Scientist: What surface does this 86-residue minibinder cover, and on what protein?

Colleague: It covers a patch of short helices, strands and loops toward the C-terminus of RimM, a ribosome maturation factor from Actinomycetota. All the structures and binding changes here are a model's predictions, not experimental observations.

Scientist: The target sequence is: MTDLLVVGRVGKAHGLRGEVYVDLVTDRTERLAPGSVLHAGTRLLTVLASKPQQTRWLVQFEGVNDRAAAEALTKTELEAEPIADPEAVWVHELIGSRVVERDGTDRGRCVGVLANPAHDILELESGALVPTIFILSCADGITTIDPPEGLFAVYED

The starting binder is: NYEDVVIRYVIVGKEALSEEELRRVRRVVEEVKEIVRELIDDRVKKIAVMFLPYVKKDGTLHVNVMILITDYDGNLYTIRLDFEAN

Predicted structure:
Amino acid sequence: MTDLLVVGRVGKAHGLRGEVYVDLVTDRTERLAPGSVLHAGTRLLTVLASKPQQTRWLVQFEGVNDRAAAEALTKTELEAEPIADPEAVWVHELIGSRVVERDGTDRGRCVGVLANPAHDILELESGALVPTIFILSCADGITTIDPPEGLFAVYED
Amino acid sequence: NYEDVVIRYVIVGKEALSEEELRRVRRVVEEVKEIVRELIDDRVKKIAVMFLPYVKKDGTLHVNVMILITDYDGNLYTIRLDFEAN
Repeated sequence: MTDLLVVGRVGKAHGLRGEVYVDLVTDRTERLAPGSVLHAGTRLLTVLASKPQQTRWLVQFEGVNDRAAAEALTKTELEAEPIADPEAVWVHELIGSRVVERDGTDRGRCVGVLANPAHDILELESGALVPTIFILSCADGITTIDPPEGLFAVYED
Repeated sequence: NYEDVVIRYVIVGKEALSEEELRRVRRVVEEVKEIVRELIDDRVKKIAVMFLPYVKKDGTLHVNVMILITDYDGNLYTIRLDFEAN
């Protein structure tokens, strides 16, 4: 049986739709990638979305859909199995990176990753949504994308 | 009047679809265009629609649809739909 590692703690509830703050005790932000399963005692929580908030993370867990459910998680220690998914490591590098098109156009900073049944989606600081299928590379704080023409039209003034 | 609204439709992963699959996804696109038409009013500035096709475990083709709307006050609205592509 694999030993669990303490990776963080649930803080205060945020808003009315079940979001919570999470304080990570590790710099491995892939622990909060969409699809990650964390242990809250005997309960399993699946991350649906996460984004950094200064020194904390704002997280939506599957099945935690209102403030009462979120408040029930307050001060809960989060544990996880050792990381076995290389894609989860990649999410750590995506959040906080500058997102740049192949031609050099700067689209701003990635602030989160959203789960989607087809492809996970980068959330940019502008509110722009970029399916991860369009990522060419992510390195040294820069995520390079090659999206189809028109993807950003609705976000441009 | 919907003629003044800038509207963009994007099928994500289009090149990976067979011609039959693309035809089925395009029928979803046409259905969603009707929905988008009903969303337009004087406040709407731009609309982008992403169509994200995928296959469920039972082998059925589905399209996750994200409708992104901006208004003249700078607000962004997101509508999420999911269709079986027939």

Each mutant is compared with the parent, the best design so far. What does Lys46→Ala do in the binder's second strand?

Colleague: The starting binder has no reliable placement on RimM, so I can't assign contacts to Lys46. The mutant is less likely to bind, by the model. It loses a long, positive side chain, but its placement is also uncertain, so the cause is unclear.

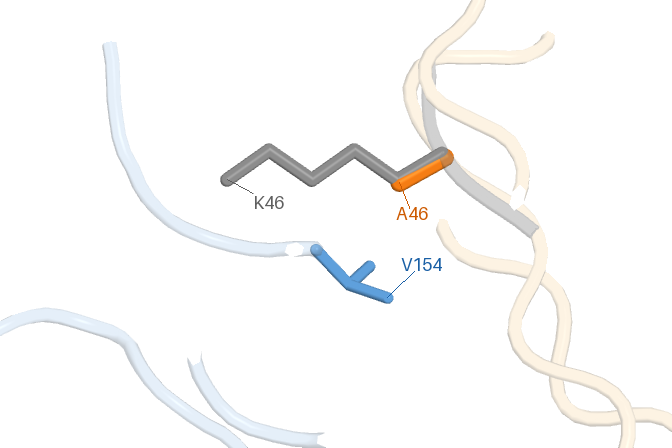
Lys46→Ala near target Val154, with the old binder laid onto the new pose, the old side chain gray, the new one orange and the target blue. These views use one predicted model apiece and draw its polar contacts as dashes; a bond that most other predictions lack is treated as absent in the text.

Scientist: And Met66→Asp, in the third strand?

Colleague: The methionine's partners are likewise unknown. This substitution is computed to be unfavorable, and no clear pose emerges. Putting a charge where a hydrophobic side chain sat could cost either folding or binding.

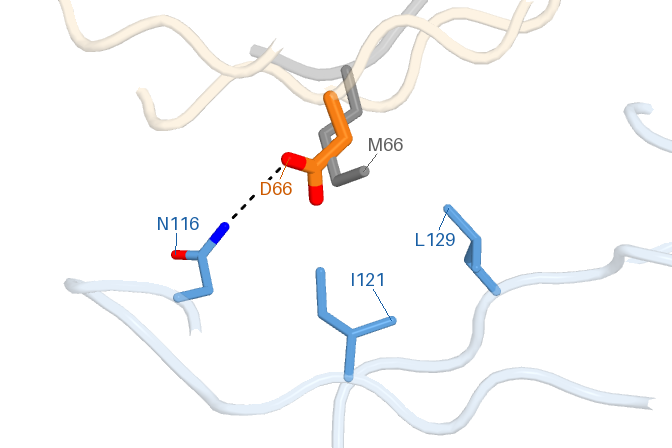
Met66→Asp with target Asn116, Ile121 and Leu129.

Scientist: What about Asn64→Gln on that strand?

Colleague: Again there are no dependable contacts to start from. By the model, binding becomes less likely. Glutamine carries the same amide one carbon farther out, but with neither design firmly placed, I can't say why that matters.

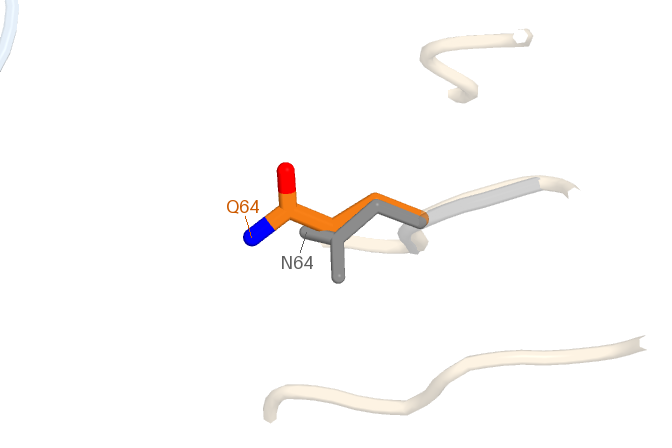
Asn64→Gln, old binder laid onto the new pose, with no target residue near enough to draw.

Scientist: How does Leu52→Pro fare in the second strand?

Colleague: What Leu52 touches is unresolved in this parent. Proline is computed to be unfavorable, and the pose stays uncertain. It lacks the backbone NH used in strand pairing, so it may disturb the sheet.

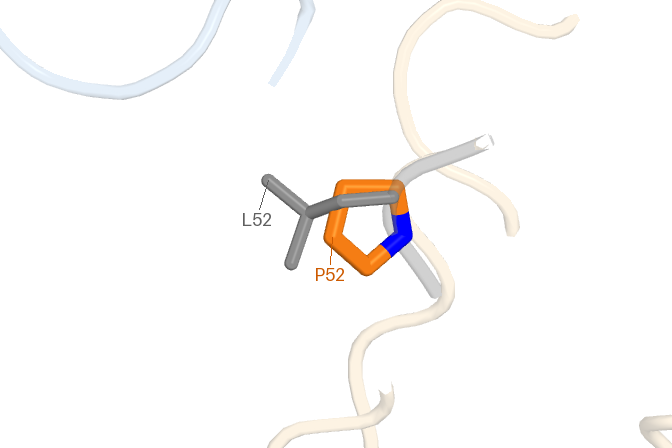
Leu52→Pro, old binder laid onto the new pose, with no target residue in drawing range.

Scientist: And Leu68→Phe, back in the third strand?

Colleague: Leu68 has no assignable partners either. The model makes this mutant less likely to bind and again cannot place it. The aromatic ring might be too bulky, though no contacts confirm that.

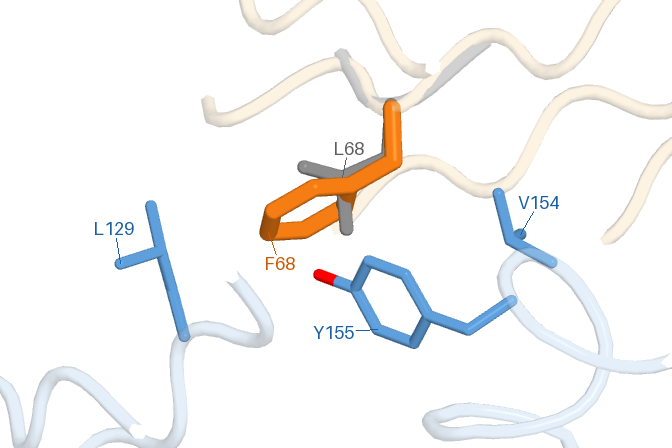
Leu68→Phe with target Leu129, Val154 and Tyr155, old binder laid onto the new pose.

Scientist: What happens with Val10→Ile in the first strand?

Colleague: The valine's contacts are also undefined. This substitution is computed to be favorable, and the mutant becomes the parent. The binder now has a well-defined pose, with Ile10 against target Pro148 and Leu151. The extra methyl group plausibly helps it reach that hydrophobic pair.

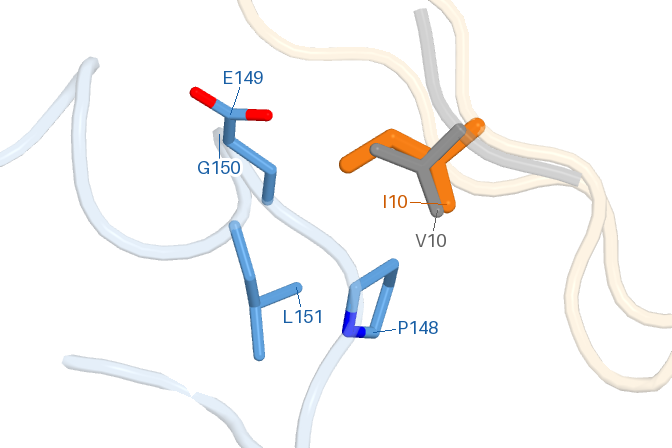
Val10→Ile with target Pro148, Glu149, Gly150 and Leu151.

Scientist: With Ile10 in place, what does Val12→Ser do?

Colleague: Val12 lies in a binder loop and rests on target Pro131 and Phe134. The mutant is far less likely to bind, by the model, and loses its defined pose. A small, polar serine probably covers those two rings poorly.

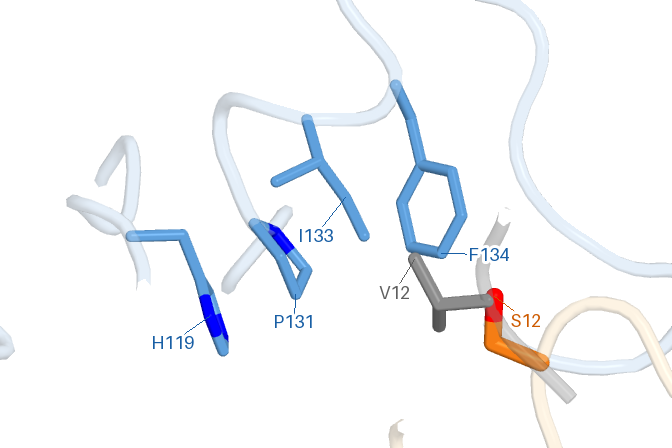
Val12→Ser with target His119, Pro131, Ile133 and Phe134.

Scientist: And Lys45→Thr, in the second strand?

Colleague: Lys45 only grazes target Asp157. Threonine is computed to be unfavorable, and the placement becomes uncertain. Opposite charges attract without close packing, so the lysine may contribute more than its light contact suggests.

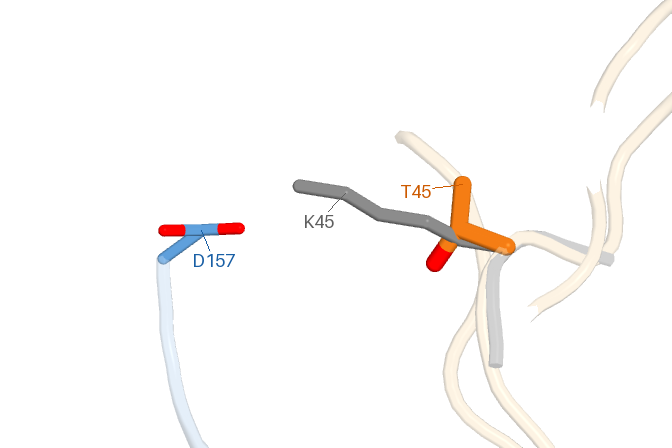
Lys45→Thr near target Asp157, with the mutant laid onto the parent's pose.

Scientist: What about Lys46→Trp next door?

Colleague: In this parent, Lys46 hydrogen-bonds to the backbone of target Ala153 and Glu156, lies against Val154 and forms a salt bridge with Asp157. By the model, tryptophan makes binding much less likely, and no reliable pose remains. Its rigid, neutral ring presumably cannot replace an ammonium group that serves several acceptors at once.

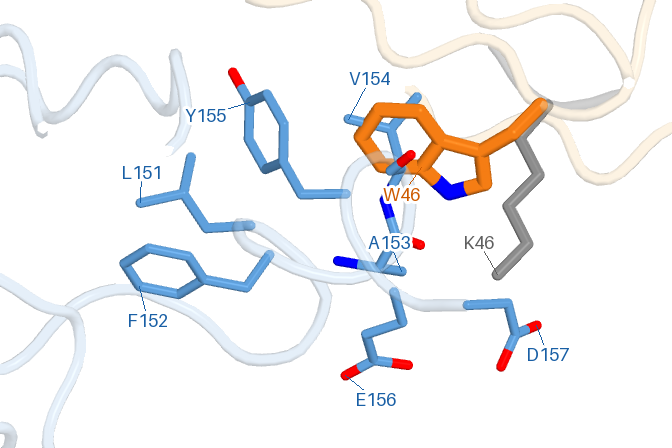
Lys46→Trp beside target Leu151 through Asp157, with the mutant laid onto the parent's pose.

Scientist: Farther along that strand, how does Met50→Val do?

Colleague: Met50 contacts target Pro131 and Leu151. The change is computed to be strongly unfavorable, leaving the binder without a clear placement. A short, branched valine likely cannot span both residues as flexible methionine does.

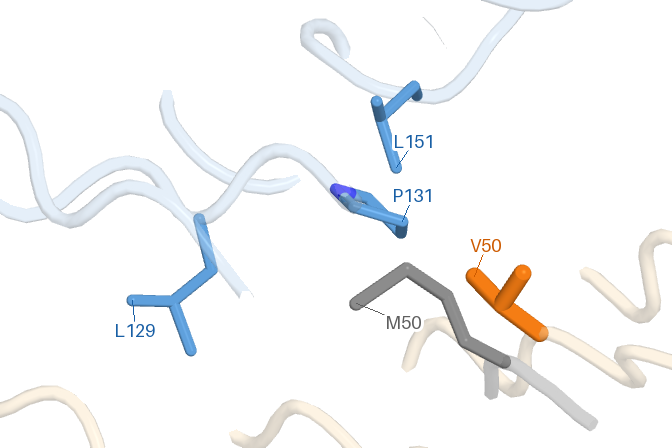
Met50→Val with target Leu129, Pro131 and Leu151.

Scientist: What does Leu68→Val give?

Colleague: Leu68 now sits against target Leu129. The mutant is more likely to bind, by the model, and takes over as parent. Val68 touches target Tyr155 instead, while binder Lys46 loses its salt bridge with Asp157. Valine suits strands, and a compact side chain may fit better here, which would agree with the phenylalanine result.

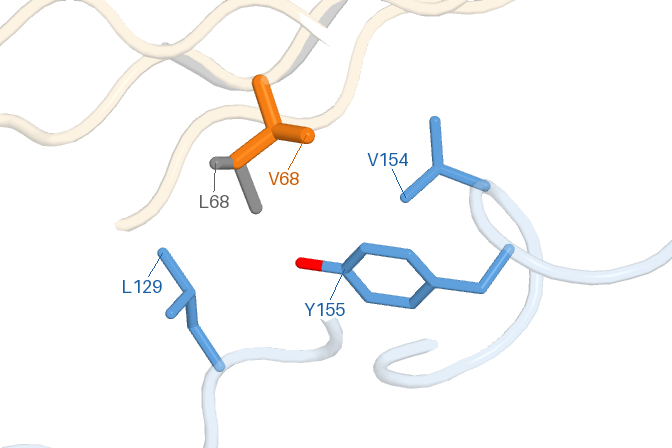
Leu68→Val with target Leu129, Val154 and Tyr155, old binder laid onto the new pose.

Scientist: On the parent carrying Ile10 and Val68, what about Tyr54→Phe?

Colleague: Tyr54, in the second strand, leans on target Pro117 and Ala118. Removing its hydroxyl is computed to be highly unfavorable, and the pose is no longer dependable. The contacts don't explain this, since the tyrosine shows no hydrogen bond to the target.

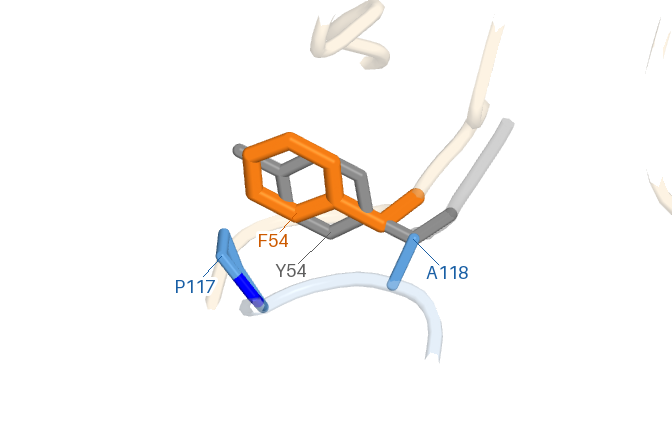
Tyr54→Phe with target Pro117 and Ala118.

Scientist: And Val12→Met in the loop?

Colleague: Val12 still meets target Pro131 and Phe134. With methionine, the model finds binding far less likely and cannot settle on a pose. Taken with serine, this suggests that the site needs valine's compact shape as well as its hydrophobicity.

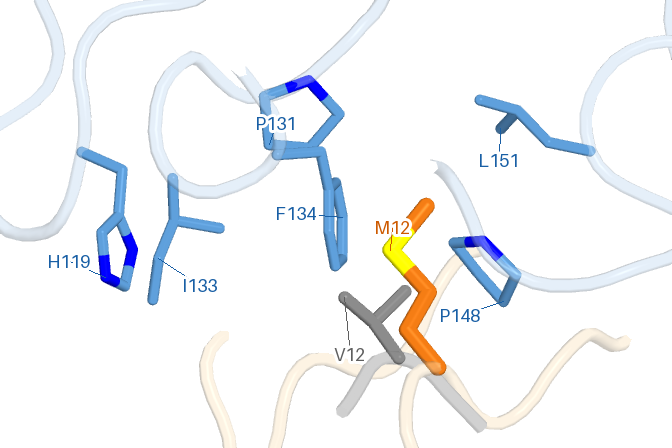
Val12→Met with target residues including Pro131, Ile133 and Phe134.

Scientist: How about Leu52→Val?

Colleague: In this parent, Leu52 nestles against target Ala118 and Pro131. Valine is computed to be very unfavorable, with no trustworthy placement. It is well suited to a strand, so lost reach is a likelier cause than backbone strain. Proline would also lack leucine's reach.

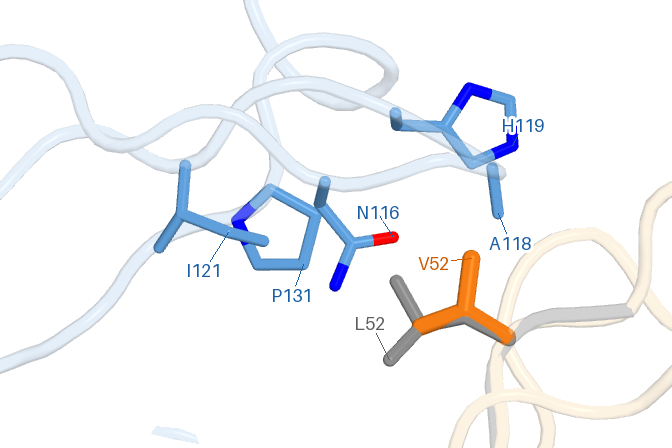
Leu52→Val with target residues including Ala118, Ile121 and Pro131, mutant laid onto the parent's pose.

Scientist: What does Lys46→Leu do?

Colleague: Though it now lacks the salt bridge, Lys46 still hydrogen-bonds to the backbone of target Ala153 and Glu156 and touches Val154. The mutant is much less likely to bind, by the model, and its pose is unresolved. Leucine, alanine and tryptophan all remove the charged amine, which suggests that its backbone hydrogen bonds matter and that hydrophobic contact cannot replace them.

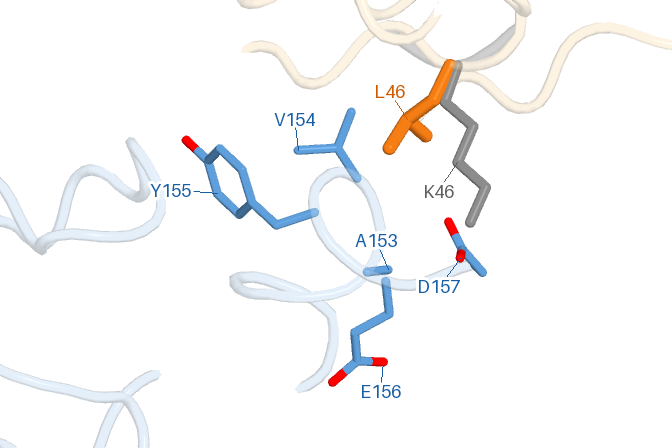
Lys46→Leu beside target Ala153 through Asp157, with the mutant laid onto the parent's pose.

Scientist: And Ala48→Leu, also in the second strand?

Colleague: Ala48 touches target Val154. This substitution is computed to be strongly favorable and is kept. Leu48 has the same partner, and binder Arg8 gains a hydrogen bond to the backbone of target Glu149. The larger side chain probably fills space that alanine leaves open, perhaps seating the neighboring strand better too.

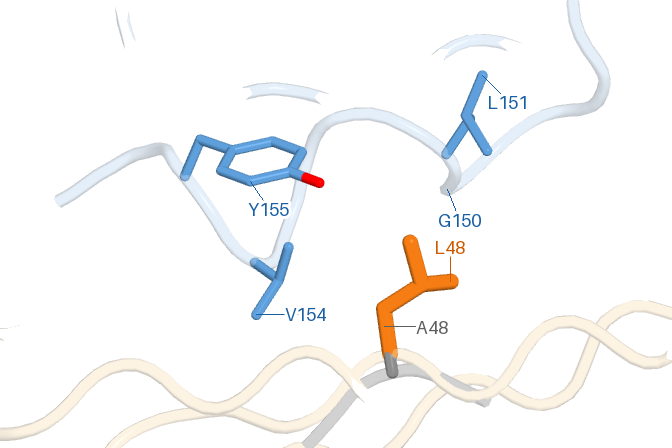
Ala48→Leu with target Gly150, Leu151, Val154 and Tyr155.

Scientist: Which design ranks highest overall?

Colleague: The one with Val10→Ile + Leu68→Val + Ala48→Leu. By the model, it is far more likely to bind than the starting binder, and its interface is confidently predicted. Its sequence is: NYEDVVIRYIIVGKEALSEEELRRVRRVVEEVKEIVRELIDDRVKKILVMFLPYVKKDGTLHVNVMIVITDYDGNLYTIRLDFEAN

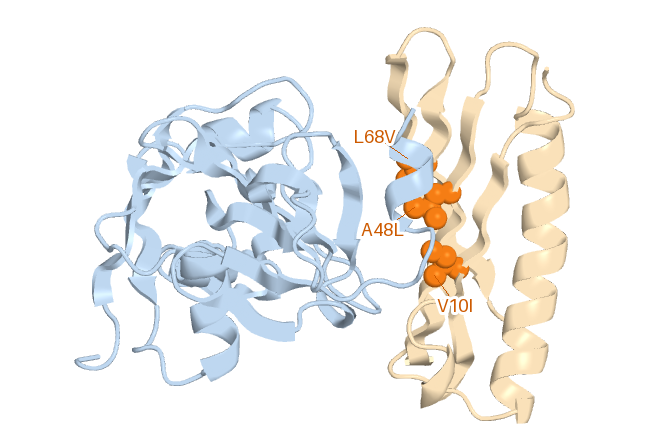
The final complex, with the target pale blue, the binder pale orange and the side chains that differ from the start as orange spheres.

Scientist: So what does this target want from a binder?

Colleague: The predictions favor a sheet bearing hydrophobic side chains, each sized to its site. Reach appears to matter for binder Ile10 on target Pro148 and Leu151, Leu48 on Val154, Met50 on Pro131 and Leu151, and Leu52 on Ala118 and Pro131. Compact valine is preferred at binder position 12, against Pro131 and Phe134, and at 68, against Val154 and Tyr155 in the final design. Position 54 favors tyrosine beside Pro117 and Ala118.

Around that core, they favor polar groups that meet the target's exposed backbone and acidic tail. Binder Lys46 hydrogen-bonds to Ala153 and Glu156, and Lys45 ends up in a salt bridge with Asp157. Binder Asn64 hydrogen-bonds to target Asn116, with Met66 nearby on Ile121. The binder's Arg8, Thr70 and Arg80 also bond to target backbone, though no mutant tests them.

The predictions argue against replacing either lysine with a neutral residue, shortening Met50 or Leu52, lengthening Asn64, enlarging positions 12 or 68, or removing the Tyr54 hydroxyl. They also disfavor proline within the contacting strand, and serine or aspartate on the hydrophobic face.